# Shaping a nanobody against the response regulator VraR

The target is the response regulator protein VraR from Mobiluncus.

Target sequence: MRIGLVDDDGMVRRLLVDTLGREPDIDIVWDVDSGEAALEAFKSGPVEILLLDLQMPGMDGIETITEFQRRDEPPLIVVVSALTTLDKVRAAFRAGVVGFFMKEDDAGLIAQSLRRALRGELVFSPKCSQVVVARLTGLAADVAEGEEDVKSHGILSERELQVVRLVAEALENKQIASELDISVATVKKHVQSIMNKLGAKNRAGIVAEAFRAGLLQ

Starting nanobody, numbered sequentially: QVQLQESGGGLVQAGGSLRLSCTASGRTFRIQSVGWFRQAPGKEREFVATVQWLGGSTDYADSVKGRFTISRDNAKNTVYLQMNSLKPEDTAVYYCAAALIYLTTDPRDYNYWGQGTQVTVSS

Predicted starting complex, target first:
Amino acid sequence: MRIGLVDDDGMVRRLLVDTLGREPDIDIVWDVDSGEAALEAFKSGPVEILLLDLQMPGMDGIETITEFQRRDEPPLIVVVSALTTLDKVRAAFRAGVVGFFMKEDDAGLIAQSLRRALRGELVFSPKCSQVVVARLTGLAADVAEGEEDVKSHGILSERELQVVRLVAEALENKQIASELDISVATVKKHVQSIMNKLGAKNRAGIVAEAFRAGLLQ
Amino acid sequence: QVQLQESGGGLVQAGGSLRLSCTASGRTFRIQSVGWFRQAPGKEREFVATVQWLGGSTDYADSVKGRFTISRDNAKNTVYLQMNSLKPEDTAVYYCAAALIYLTTDPRDYNYWGQGTQVTVSS
Repeated sequence: MRIGLVDDDGMVRRLLVDTLGREPDIDIVWDVDSGEAALEAFKSGPVEILLLDLQMPGMDGIETITEFQRRDEPPLIVVVSALTTLDKVRAAFRAGVVGFFMKEDDAGLIAQSLRRALRGELVFSPKCSQVVVARLTGLAADVAEGEEDVKSHGILSERELQVVRLVAEALENKQIASELDISVATVKKHVQSIMNKLGAKNRAGIVAEAFRAGLLQ
Repeated sequence: QVQLQESGGGLVQAGGSLRLSCTASGRTFRIQSVGWFRQAPGKEREFVATVQWLGGSTDYADSVKGRFTISRDNAKNTVYLQMNSLKPEDTAVYYCAAALIYLTTDPRDYNYWGQGTQVTVSS
């Protein structure tokens, strides 16, 4: 797979090039330190995957993603970030990224996830899930108080929305069953229905698709 | 690649109704918005309506608010534009388009375009 890398931190950029470049199926075509430089490099060196840091001086990371999405054949865009907030994760997925990772994530994990993204999966690192869940605990409380603000009524049922929120809080099926006072078998049916309705291929995909759909705020 | 196929255009009298359809096929997992744009002869292409692919949130041009409704049928990978209370000024070629960005009205954000379907409103 052909990869372009964008990160203003020269040491982080070198580490990622070296560690990912050891994978037999990964070719780092270019690495640059700004969004402007990435857009220029892409003209003569098209890539299948763009790895991008959101936290760069100059051209905003979301603006950079948006400019890439305007290409006739945009690359798959995956964020690799030092810090993760709920707002950044939501903005990135709404701008059309297919994955979100932390810079301290294992390079082998990132490489396997990029292979899944090439196959059409949304990918979300476990470390990002933990940070997102910690933030969503406060948002889940706020959403529970203002439930009338659900943005998608036609895709998921009210019970399915409850299950999505608990999956995003990293509860296991037994914990969800206890919380909702239903059987584990019923939770499994809801999770499968949610995956089918959102086009998600796993539980991490449920969280990513729910952010894109505005079901998690 | 994503392919878009429009249908449902035609001739209708002023005050009438028409329903356009747009079916998406191919690698649709990246699509976040599907919208309609229109172009009358001698005019620039203009935004009509857009819908978020999974969430169903919508946006409309002011000129069509209250008359046009955009919706999605998830099972069929199809977006509809229900056009009611049609006026002669609605006469145009209507294009379906898909974007990788959430709920956008900017035609520069739309990567994939259909062939267009003619809508003609007679007085």

Every structure and every verdict on binding here comes from computation rather than measurement.

## CDR3 and its partner loops

What happens when the binder's isoleucine 31 goes to leucine and tyrosine 102 to alanine?

Result: The variant is expected to hurt binding, so the starting design remains the template for editing. Ala102 keeps its backbone hydrogen bond and packing with target Arg94. However, Leu31 loses a glancing contact with target Arg212, and binder Arg30 loses its backbone bond to that residue.

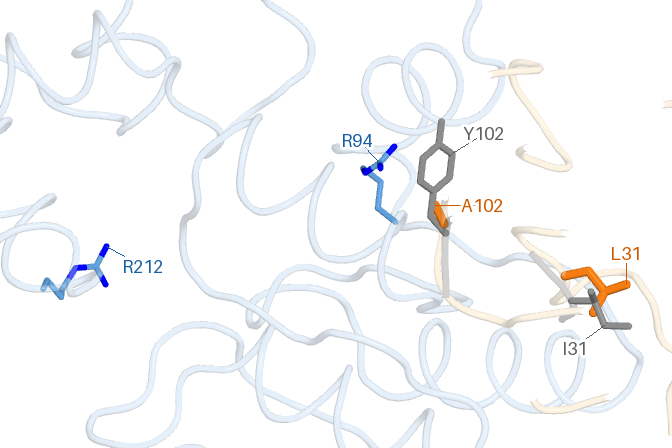
Tyrosine 102 to alanine and isoleucine 31 to leucine, with old side chains gray, new ones orange, and target Arg94 and Arg212 blue. These views use one predicted model apiece and draw its polar contacts as dashes; the text follows the consensus of the predictions, so the two can differ.

What about leucine 100 to serine with arginine 108 to tryptophan?

Result: This pair is expected to hurt badly. Leu100 lies against target Gln69 and Pro74, and Arg108 against target Arg70. The variant has no reliable modelled placement, so contacts cannot explain the loss.

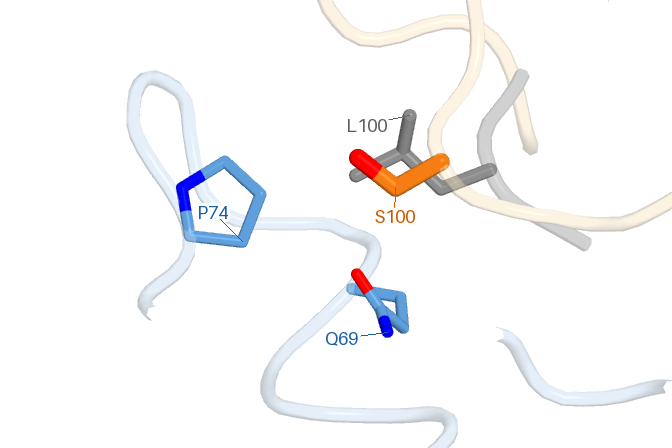
Leucine 100 to serine, beside target Gln69 and Pro74.

How does leucine 100 to tyrosine fare alongside glycine 55 to serine?

Result: These edits are expected to help, and the variant becomes the template. Tyr100 still meets target Gln69 and Pro74, and its ring may cover them better. Ser55 has no consistent contact in this model, though neither edit is tested alone.

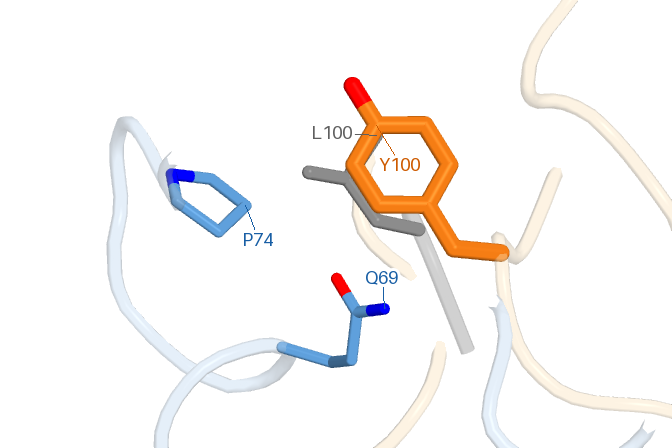
Leucine 100 to tyrosine, beside target Gln69 and Pro74.

## Around CDR1

What follows from arginine 27 to aspartate and tyrosine 102 to lysine?

Result: They are expected to hurt severely. In the template, Arg27 hydrogen-bonds to the backbone of target Leu118, and Tyr102 rests on target Arg94. Lysine might repel that arginine, but the variant cannot be placed with confidence.

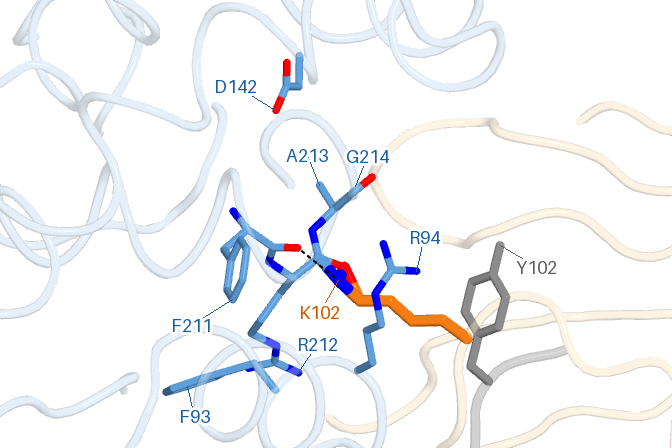
Tyrosine 102 to lysine, with target Phe93, Arg94 and Ala213.

Suppose we change arginine 27 to isoleucine and arginine 30 to tryptophan?

Result: The change is expected to hurt greatly. Ile27 gives up the bond to target Leu118. Trp30 spreads over target Leu76, Val98 and Leu122, but lacks arginine's hydrogen bonds to target Gln69 and the Pro74 and Pro75 backbones. Extra packing apparently cannot replace these polar links.

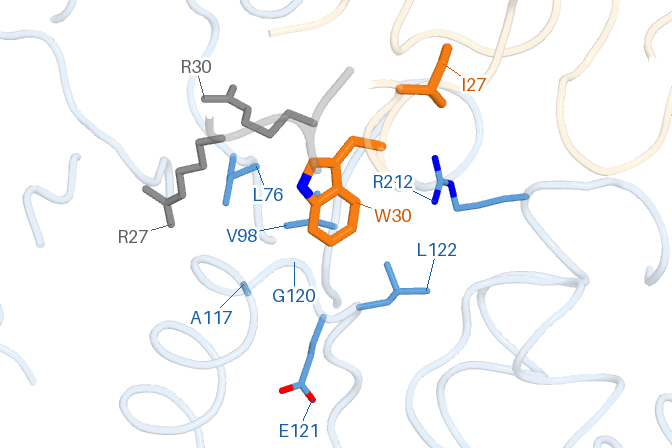
Arginine 30 to tryptophan and arginine 27 to isoleucine, with target Leu76, Val98 and Leu122.

And phenylalanine 29 to asparagine with serine 57 to asparagine?

Result: This variant is expected to hurt. Asn29 only grazes target Gly120, where the ring lay, and binder Arg27 and Arg30 lose hydrogen bonds, suggesting that the ring steadies the loop. Position 57 has no lasting contact either way.

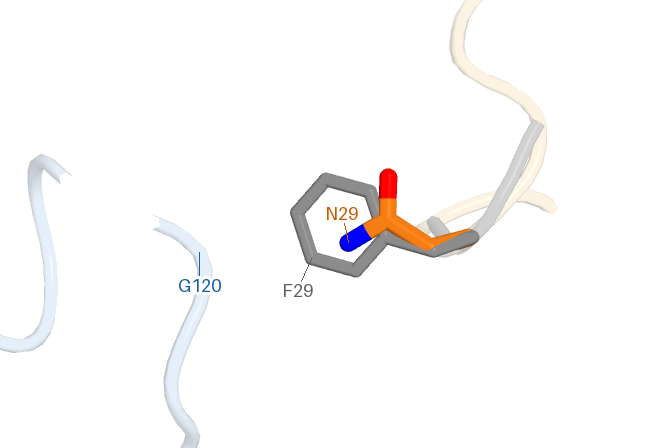
Phenylalanine 29 to asparagine near target Gly120, with the old binder overlaid on the new pose.

## The CDR3 and CDR2 sides

What do aspartate 106 to tyrosine and arginine 108 to proline do?

Result: Together they are expected to help, and both enter the template. Tyr106 trades a salt bridge with target Arg70 for packing against it, while Pro108 removes a positive charge beside that arginine. Relief of repulsion is a plausible reason, especially as binder Asp109 still supplies a salt bridge.

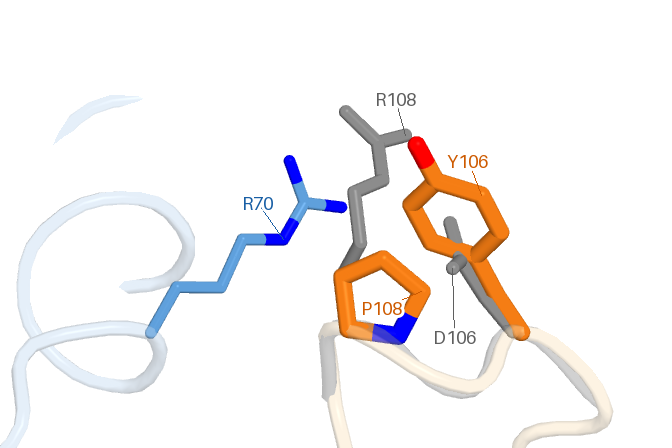
Aspartate 106 to tyrosine and arginine 108 to proline at target Arg70, with the old binder overlaid on the new pose.

How about glycine 56 to isoleucine with tyrosine 100 to leucine?

Result: The pair is expected to hurt. Ile56 gains contact with target His153, and Leu100 still touches target Gln69 and Pro74. The contacts offer no clear cause, though the outcome fits a preference for tyrosine at 100.

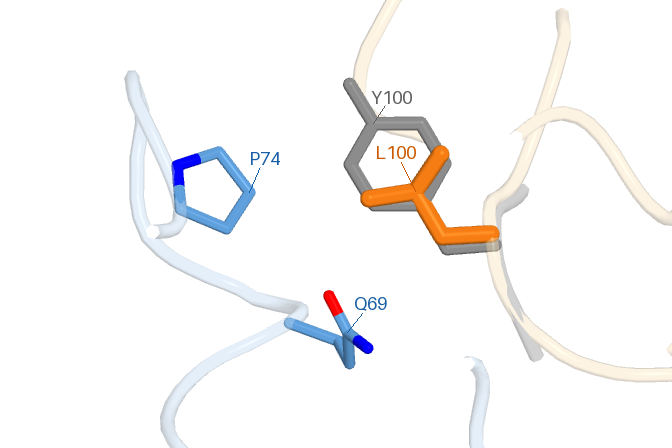
Tyrosine 100 to leucine, beside target Gln69 and Pro74.

What if we take glutamine 52 to aspartate and asparagine 111 to alanine?

Result: Doing so is expected to hurt considerably. Asp52 leaves target Ala213 for a salt bridge with target Arg135, and binder Ser55 loses the hold it now has on Ala213. Ala111 drops the hydrogen bond to target Gln69's backbone. The new charge pair seems poor compensation.

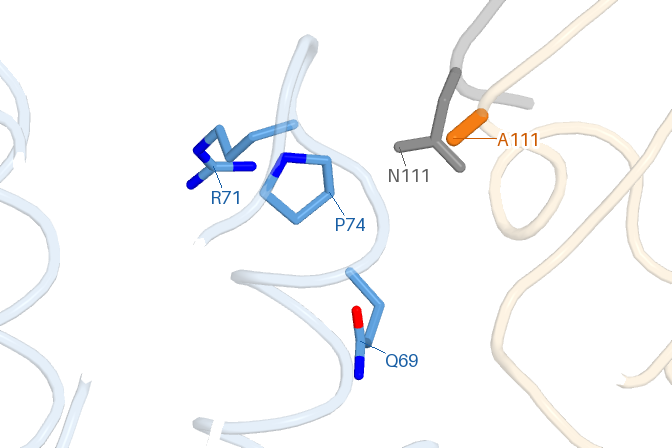
Asparagine 111 to alanine, with target Gln69, Arg71 and Pro74.

Where do glutamine 32 to asparagine and serine 57 to aspartate lead?

Result: They are expected to help, and the template takes both. The shorter Asn32 bonds to the backbone of target Arg212 instead of Phe93, while Asp57 only brushes the target. Binder Leu54 gains packing and a backbone bond with target Ile155, suggesting that CDR2 sits more snugly.

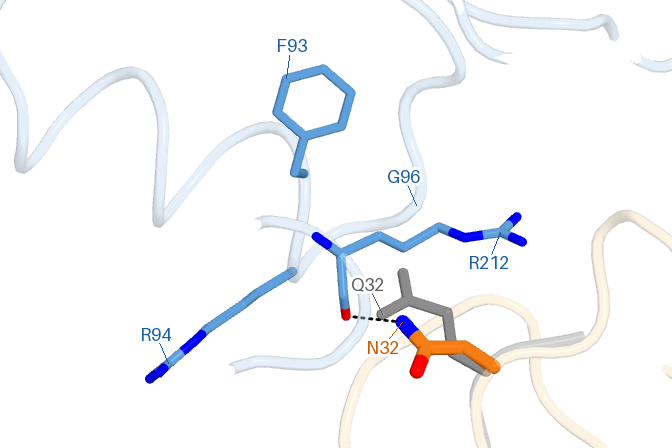
Glutamine 32 to asparagine, with target Phe93, Arg94 and Arg212.

What comes of serine 55 to glycine and tyrosine 106 to aspartate?

Result: These reversions are expected to hurt. Asp106 regains its salt bridge with target Arg70, but Gly55 loses serine's hydrogen bonds to the target's Gly154 and Ala213 backbones. Binder Leu54 also loses its backbone bond, perhaps because glycine loosens the loop.

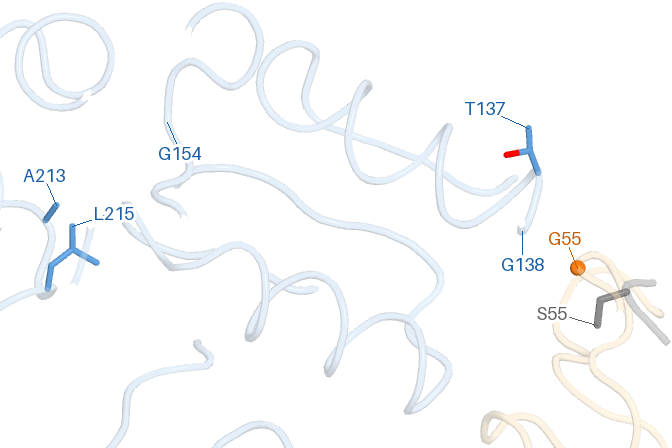
Serine 55 to glycine, with target Gly154, Ala213 and Leu215.

## The loops around target Arg212 and Ala213

How does the binder take isoleucine 31 to proline and tyrosine 100 to valine?

Result: The edits are expected to hurt a great deal. Val100 keeps target Gln69 but no longer reaches Pro74. Pro31 gains a backbone bond to target Arg212, while binder Phe29 loses its own, along with its packing on target Gly120. Proline may be reshaping CDR1.

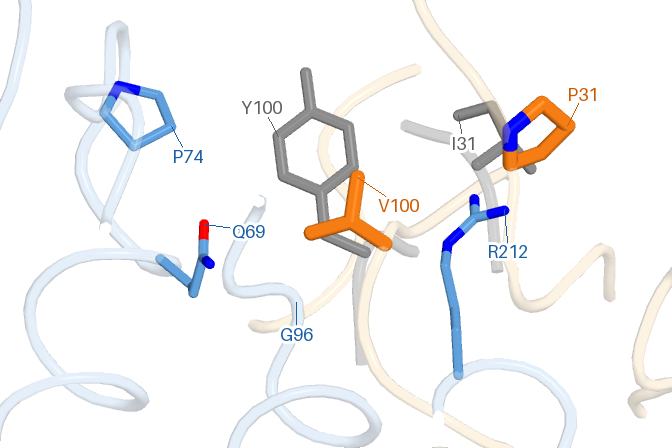
Tyrosine 100 to valine and isoleucine 31 to proline, with target Gln69, Pro74 and Arg212.

What about isoleucine 31 to glutamate with aspartate 57 to phenylalanine?

Result: This combination is expected to hurt sharply. Both original residues only skim the target, and the variant yields no trustworthy pose, leaving the cause unexplained.

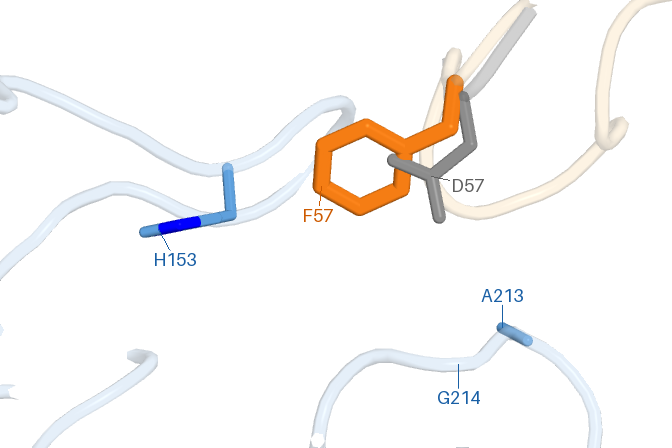
Aspartate 57 to phenylalanine, overlaid on the earlier pose near target His153, Ala213 and Gly214.

And serine 55 to tyrosine with aspartate 109 to serine?

Result: The variant is expected to hurt substantially. Tyr55 reaches target Leu156 and Leu198 but forfeits serine's hydrogen bonds. Ser109 holds target Arg70 with a hydrogen bond in place of a salt bridge. Either loss could matter.

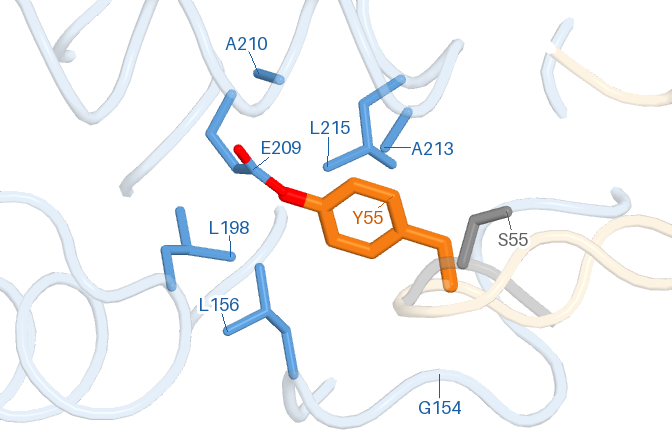
Serine 55 to tyrosine, with target Leu156, Leu198, Ala213 and Leu215.

What happens with phenylalanine 29 to leucine and glycine 56 to serine?

Result: They are expected to hurt badly. Leu29 keeps the backbone bond to target Arg212 but leaves target Gly120, and binder Arg30 loses its bonds to target Gln69, Pro74 and Pro75. Position 56 stays marginal. Again, the ring appears to position its neighbour.

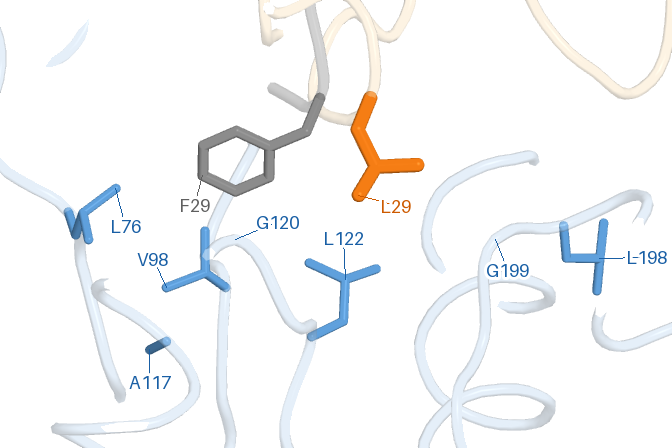
Phenylalanine 29 to leucine, with target Val98, Gly120 and Leu122.

Suppose serine 55 goes to glycine and tyrosine 106 to tryptophan?

Result: That is expected to hurt. Trp106 preserves packing on target Arg70. Gly55 finds a backbone bond to target His153, but serine's contacts vanish, as do bonds from binder Asn32 to target Arg212 and binder Leu54 to target Ile155. This echoes the earlier glycine reversion.

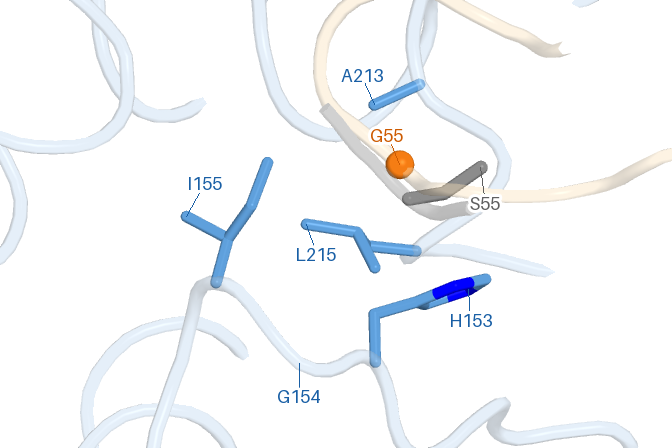
Serine 55 to glycine, with target His153, Gly154 and Ile155.

How do serine 55 to leucine and isoleucine 101 to alanine fare?

Result: Together they are expected to hurt severely. The binder shifts, carrying Leu55 to target Arg94 and Thr137. Ala101 retains almost none of isoleucine's packing on target Thr66, Gln69 and Ala95. Both loops seem to lose an anchor.

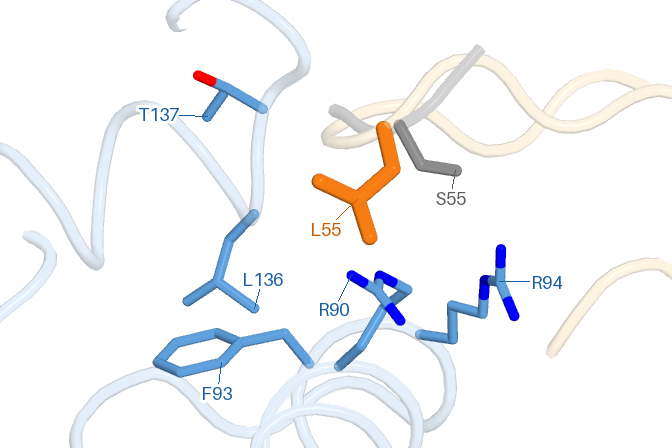
Serine 55 to leucine near target Arg94 and Thr137, with the old binder overlaid on the new pose.

What follows from arginine 30 to glutamine and leucine 54 to valine?

Result: These edits are expected to hurt greatly. Gln30 stays against target Leu76 but lacks arginine's side-chain hydrogen bonds. Val54 keeps target Ala213 while losing Ile155 and Leu198. Both replacements may be too short.

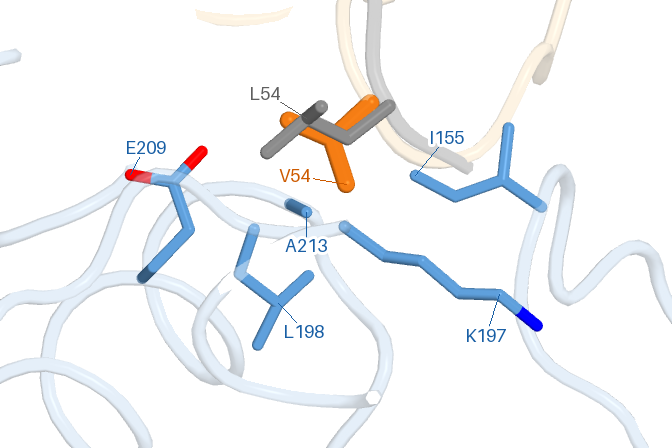
Leucine 54 to valine, with target Ile155, Leu198, Glu209 and Ala213.

## The whole interface

The best design combines glutamine 32 to asparagine, glycine 55 to serine, serine 57 to aspartate, leucine 100 to tyrosine, aspartate 106 to tyrosine and arginine 108 to proline. Together these are expected to help greatly relative to the start, and the interface is predicted with confidence.

Final sequence: QVQLQESGGGLVQAGGSLRLSCTASGRTFRINSVGWFRQAPGKEREFVATVQWLSGDTDYADSVKGRFTISRDNAKNTVYLQMNSLKPEDTAVYYCAAAYIYLTTYPPDYNYWGQGTQVTVSS

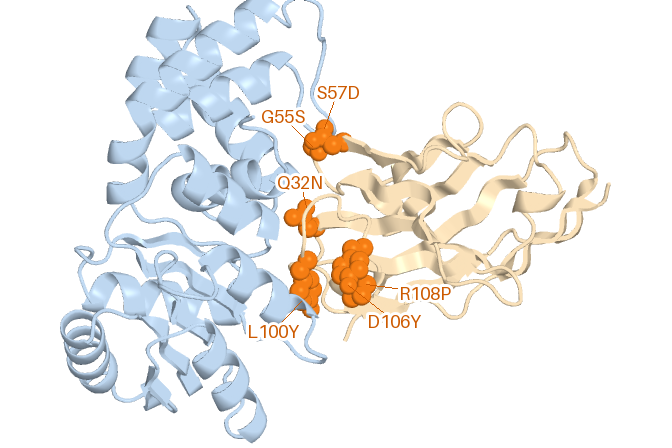
The final complex, with the target pale blue, the binder pale orange and side chains that differ from the start as orange spheres.

What does this target want? Because edits come in pairs, preferences at single positions are inferences. In CDR1, the predictions favor Arg27 and Arg30 donating hydrogen bonds to the target's backbone, aromatic Phe29 over target Gly120, and a short amide at 32 reaching target Arg212. In CDR2, they favor hydrophobic Leu54 against target Ile155 and Leu198, and small, polar Ser55 bridging target Gly154 and Ala213.

In CDR3, they favor tyrosine at 100 against target Pro74, a bulky hydrophobic residue at 101, and Tyr102 on target Arg94. Around target Arg70, they prefer a ring at 106, uncharged proline at 108 and an acid at 109. They disfavor shrinking residues 29, 54, 100 or 101, placing glycine or bulk at 55, and trading hydrogen bonds to the target's backbone for extra packing.